The target is undecaprenyl-diphosphate phosphatase from Gammaproteobacteria.

Target sequence: MPFLKSIHALDVQTFYWCMARKHRVLITNMSRAISKTADGPLYAVLAMVFWYVGETAWVIIMGAGFTVERLSYLVLKKGFKRNRPADILDNFSSFIIPSDKFSFPSGHTSGAFFMAFLLSEWLPDFQIGWYVWAYHVGLSRIFLGVHFPTDTLMGALLGSSCAMMALTMVGI

Starting minibinder sequence: LRAALAITFFTLVSTIIAAMYALQQSEENPSVSDEETHEIFMKYKKIIKSQLKMLIELLEEYAEELAQ

All structures and binding outcomes described here are computed predictions, not measurements.

The first mutant is Q24E+D34K. Binder Gln24 rests against target Phe80 and hydrogen-bonds to its backbone, while Asp34, on the binder's second helix, only grazes target Pro2. For Q24E+D34K, predicted binding to the target is much lower. No reliable bound arrangement emerges. Glutamate cannot donate a hydrogen bond as glutamine can and brings a charge beside an aromatic ring, a plausible cause, although the edits are not separated.

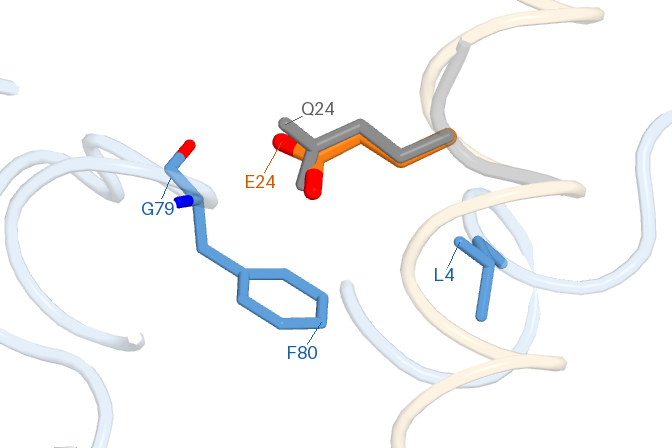
Q24E overlaid on the parent pose near target Leu4, Gly79 and Phe80, with the old side chain gray, the new one orange and target residues blue. Each close-up shows one of several predicted models, with close polar atoms joined by dashes; the text follows the consensus of the predictions, so the two can differ.

In V13M+F41N, the edits replace binder Val13, which meets target Leu157 and Ser161, and binder Phe41, which meets target Phe3. The prediction is for greatly weakened binding relative to the parent sequence. The binder cannot be placed with confidence. Methionine may crowd the target helix, asparagine may be too small and polar to cover Phe3, or both.

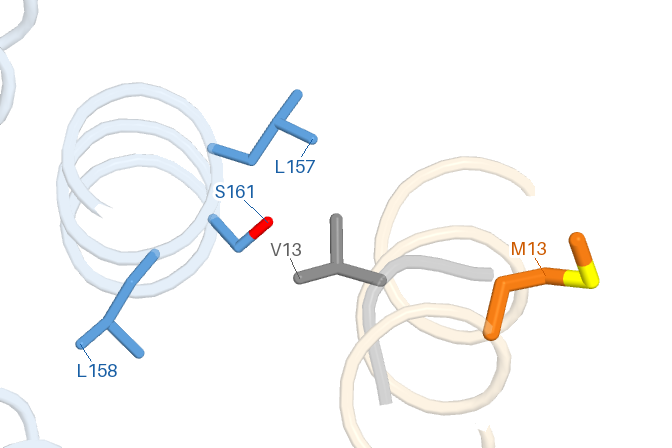
V13M beside target Leu157, Leu158 and Ser161.

A6I+Y21V enlarges binder Ala6, which sits against target Met164 and Thr168, and shrinks binder Tyr21, which lies over target Gly79 and Phe80. Once these edits are made, the binder is expected to grip the target far more loosely than the parent sequence does. The modelled complex is too uncertain to assign contacts. Isoleucine may not fit where alanine does, and valine may leave Gly79 uncovered, but neither edit is tested alone.

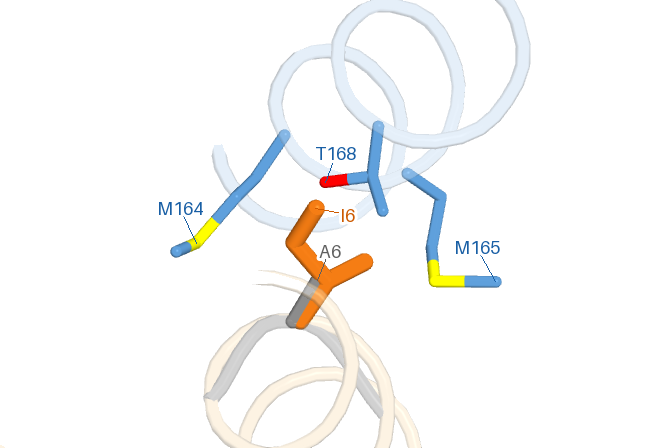
A6I overlaid on the parent pose near target Met164, Met165 and Thr168.

R2I+E27L removes a charge from each end of the first helix. Binder Arg2 forms a salt bridge with target Glu121 and a hydrogen bond to the Ile172 backbone; binder Glu27 touches target Pro2 and Leu4 and hydrogen-bonds to the backbone of Phe3 and Leu4. For this pair, predicted binding is much lower. No dependable pose is found, perhaps because aliphatic side chains can supply none of the polar links that hold the helix ends.

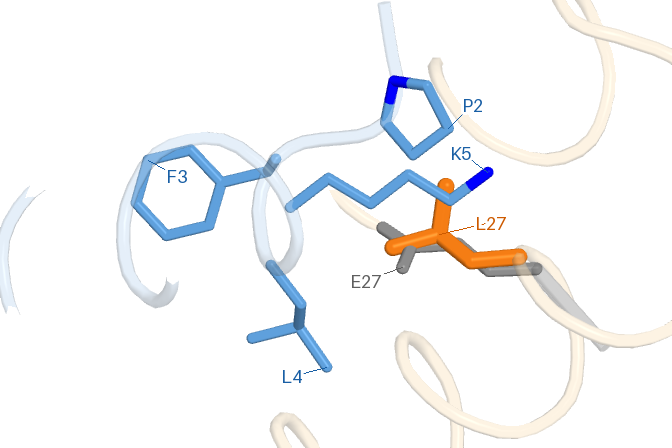
E27L overlaid on the parent pose near target Pro2, Phe3, Leu4 and Lys5.

M20L+S26A changes binder Met20, which lies among target Phe80, Phe104 and Met154, and binder Ser26, which has no consistent target contact. Binding is predicted to improve relative to the parent sequence, and both edits are carried forward. Leu20 keeps Phe80 and Met154 but gives up Phe104, and Ala26 stays out of the interface, so the contacts do not explain the gain. The lower flexibility of leucine or the helix preference of alanine could contribute.

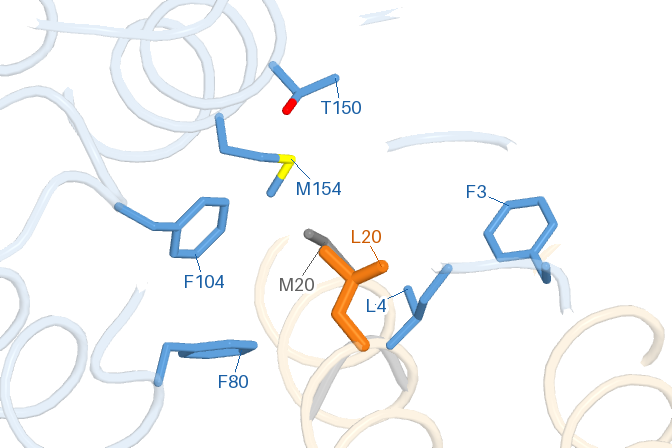
M20L with nearby target residues, including Phe80, Phe104 and Met154.

The single edit I17F falls where binder Ile17 touches target Leu76, Phe80 and Met154. Once it is made, the binder is expected to grip the target more tightly than the parent sequence does, and the mutant becomes the new parent. Phe17 retains those partners and also reaches target Phe104, Pro105 and Leu158. The ring probably fills a hydrophobic pocket that isoleucine only partly occupies.

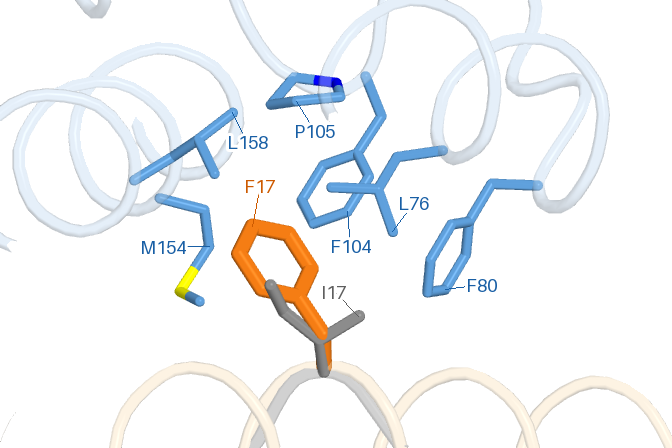
I17F among target Leu76, Phe80, Phe104, Pro105, Met154 and Leu158.

I16Q alters the neighboring binder residue, Ile16, which leans on target Met154. For I16Q, computed binding to the target is much lower. The mutant has no well-defined bound position. A likely reason is that the glutamine amide must shed water to lie against methionine and finds no good hydrogen-bond partner in return.

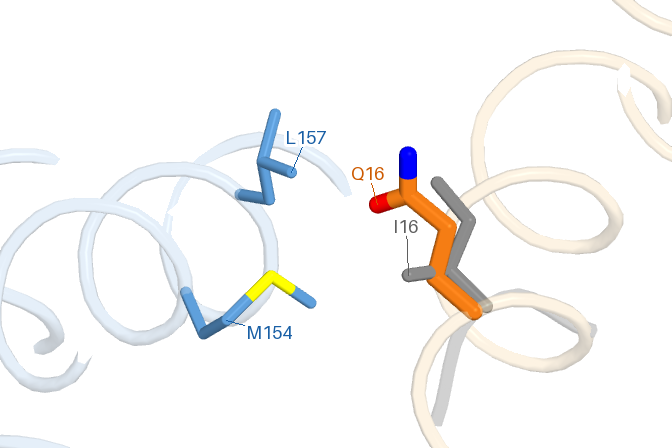
I16Q overlaid on the parent pose near target Met154 and Leu157.

E27L+F41Y faces the target's N-terminus. In the parent sequence, binder Glu27 touches target Pro2 and Leu4 and hydrogen-bonds to the Leu4 backbone, while binder Phe41 contacts target Phe3. The prediction is for weakened binding relative to that parent. Leu27 now meets target Met1 and Leu4, and Tyr41 meets Met1 and Phe3. Contact with Met1 may not repay the lost hydrogen bond and Pro2 contact, though the tyrosine hydroxyl could also carry a cost.

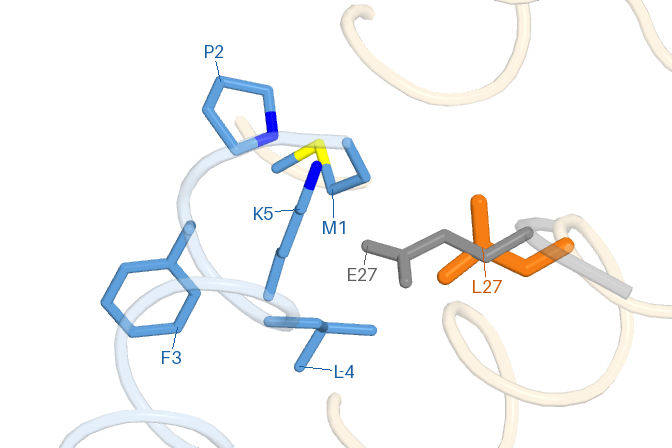
E27L beside target Met1, Pro2, Phe3, Leu4 and Lys5.

Y21Q replaces the binder ring that covers target Gly79 and Phe80. With this edit, the binder is expected to hold the target far more loosely than the parent sequence does. No trustworthy complex is obtained. Because glycine has no side chain, it probably leaves a flat patch beside Phe80 that suits a broad ring better than a flexible amide.

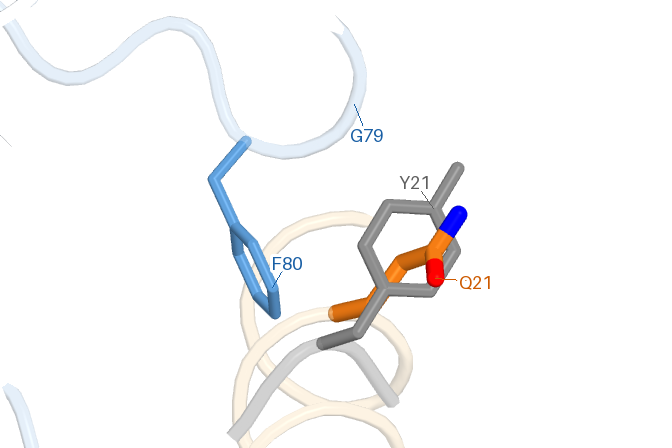
Y21Q beside target Gly79 and Phe80.

Y21L+E27I puts aliphatic residues in place of binder Tyr21, over target Gly79 and Phe80, and binder Glu27, against target Pro2 and Leu4. For this mutant, predicted binding is much lower. Leu21 still touches Gly79 and Phe80, and Ile27 meets target Met1 and Leu4 without the backbone hydrogen bond. Elsewhere, binder Phe41 gains Met1 and binder Leu23 loses Leu4. The missing ring, the missing hydrogen bond and this rearrangement may each play a part.

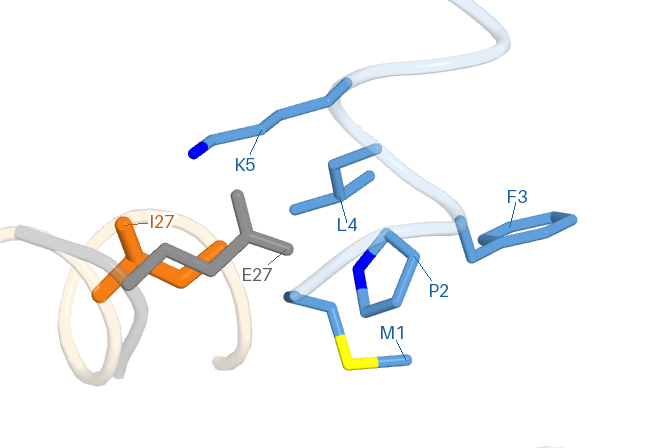
E27I beside target Met1, Pro2, Phe3, Leu4 and Lys5.

L23R exchanges binder Leu23, which rests on target Leu4, for arginine. Modelled binding is greatly weakened relative to the parent sequence. The binder's placement becomes uncertain. A long, charged side chain is presumably a poor partner for Leu4, and repulsion from nearby target Lys5 may add to the penalty.

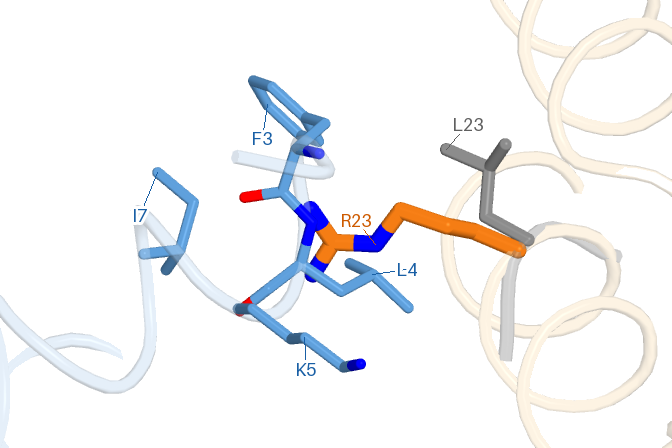
L23R overlaid on the parent pose near target Phe3, Leu4, Lys5 and Ile7.

A6H+F9L changes binder Ala6, next to target Met164 and Thr168, and binder Phe9, which spans target Ser160, Ser161 and Met164. Once both edits are made, the binder is predicted to grip more loosely than the parent sequence does. His6 touches Met164 and hydrogen-bonds to its backbone and to Thr168, but Leu9 keeps only Met164, and binder Leu5 loses its contact with that residue. The new hydrogen bonds apparently do not offset the looser fit between the helices, to which either edit may contribute.

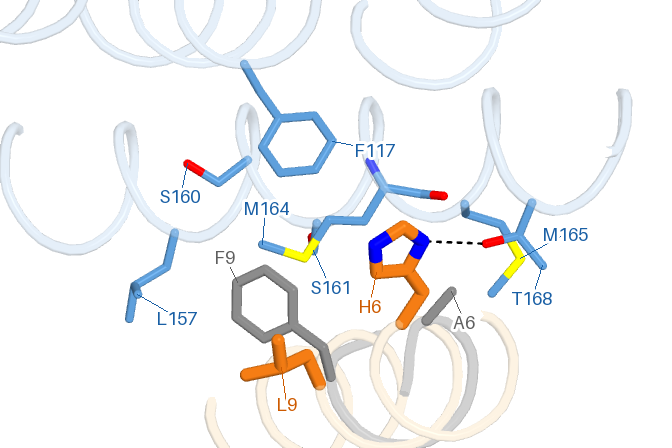
A6H+F9L with nearby target residues, including Ser160, Ser161, Met164 and Thr168.

I7T acts on binder Ile7, which only brushes target Met165. For I7T, predicted binding is about steady, and the parent sequence is retained. Thr7 makes the same marginal contact, which suggests that this position lies at the rim of the interface and tolerates a smaller, more polar residue.

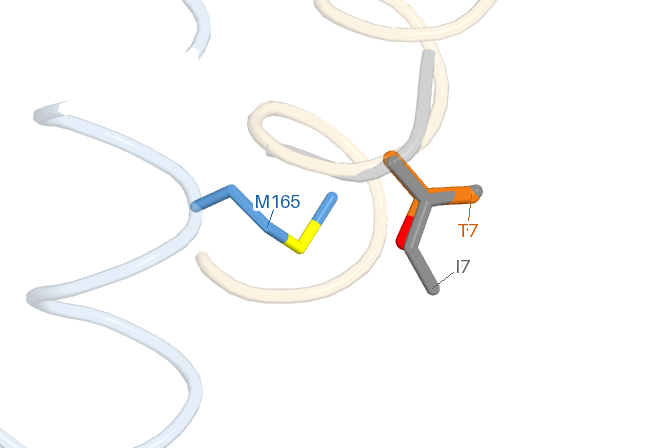
I7T beside target Met165.

T11S removes a methyl group from binder Thr11, which has no persistent contact with the target. Computed binding is essentially unchanged relative to the parent sequence, and the edit is not kept. Ser11 likewise finds no regular partner, so the methyl group probably matters little to the interface.

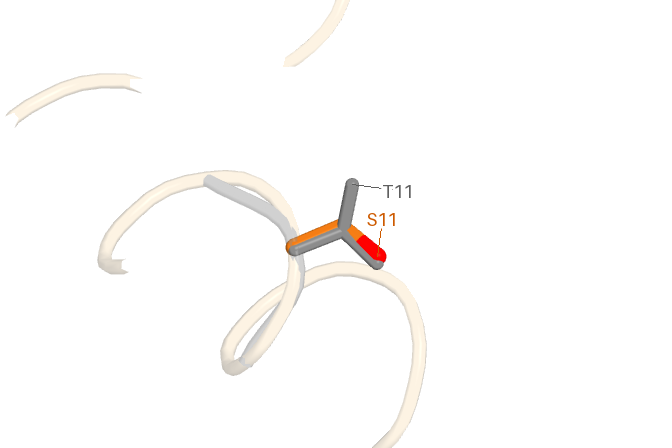
T11S, with no target residue close enough to be drawn.

Y21F+D34E removes the hydroxyl from binder Tyr21, over target Gly79 and Phe80, and lengthens binder Asp34, which has no lasting target contact in this parent. With these edits, the binder is expected to grip more tightly than the parent sequence does, and both are carried forward. Phe21 covers the same residues and Glu34 remains outside the interface, so the contacts leave the gain unexplained. A ring without a hydroxyl may suit the nonpolar patch, or glutamate may stabilize the second helix.

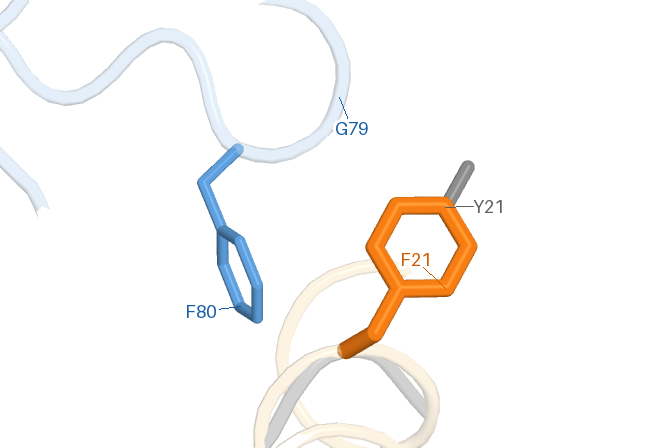
Y21F beside target Gly79 and Phe80.

F17V replaces binder Phe17, which contacts target Leu76, Phe80, Phe104, Pro105, Met154 and Leu158. For F17V, predicted binding is much lower. Val17 reaches only Leu76 and Phe80, although binder Arg2 regains its hydrogen bond to the target Ile172 backbone. Both valine and isoleucine fare worse than phenylalanine here, supporting the inference that this pocket needs a large side chain to fill it.

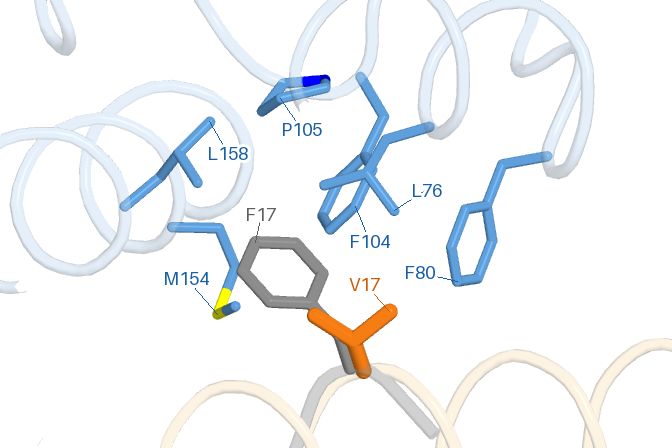
F17V among target Leu76, Phe80, Phe104, Pro105, Met154 and Leu158.

The highest-ranked design of the series carries I17F+M20L+Y21F+S26A+D34E. It is predicted to bind far better than the starting sequence, and its interface is modelled with confidence.

Final sequence: LRAALAITFFTLVSTIFAALFALQQAEENPSVSEEETHEIFMKYKKIIKSQLKMLIELLEEYAEELAQ

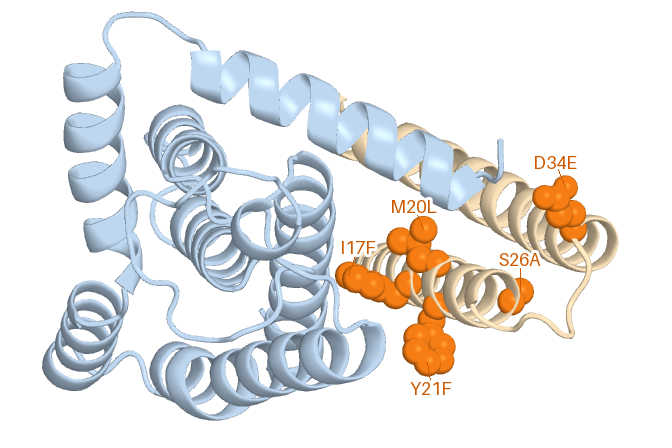
The whole final complex, with the target pale blue, the binder pale orange and the side chains that differ from the start as orange spheres.

Against this target, the predictions favor a long binder helix with a largely hydrophobic face. At its center they favor a large aromatic residue at position 17, filling the pocket lined by target Leu76, Phe80, Phe104, Pro105, Met154 and Leu158, and an aromatic ring at position 21, over target Gly79 and Phe80. Nonpolar side chains are preferred at binder positions 16 and 23, against target Met154 and Leu4 respectively.

Other preferences are less certain because they rest on paired edits. They point to a small residue at binder position 6, valine at 13, leucine at 20 and phenylalanine at 9 and 41. They also favor keeping binder Arg2 for its salt bridge to target Glu121, Gln24 for its hydrogen bond to the target Phe80 backbone, and Glu27 beside target Leu4, although Glu27 shows no hydrogen bond in the final model. Binder positions 7 and 11 tolerate the smaller polar residues tried. The predictions disfavor shrinking position 17, placing polar or charged side chains at 16, 21 or 23, and trading the charged residues at both ends of the first helix for hydrophobic ones.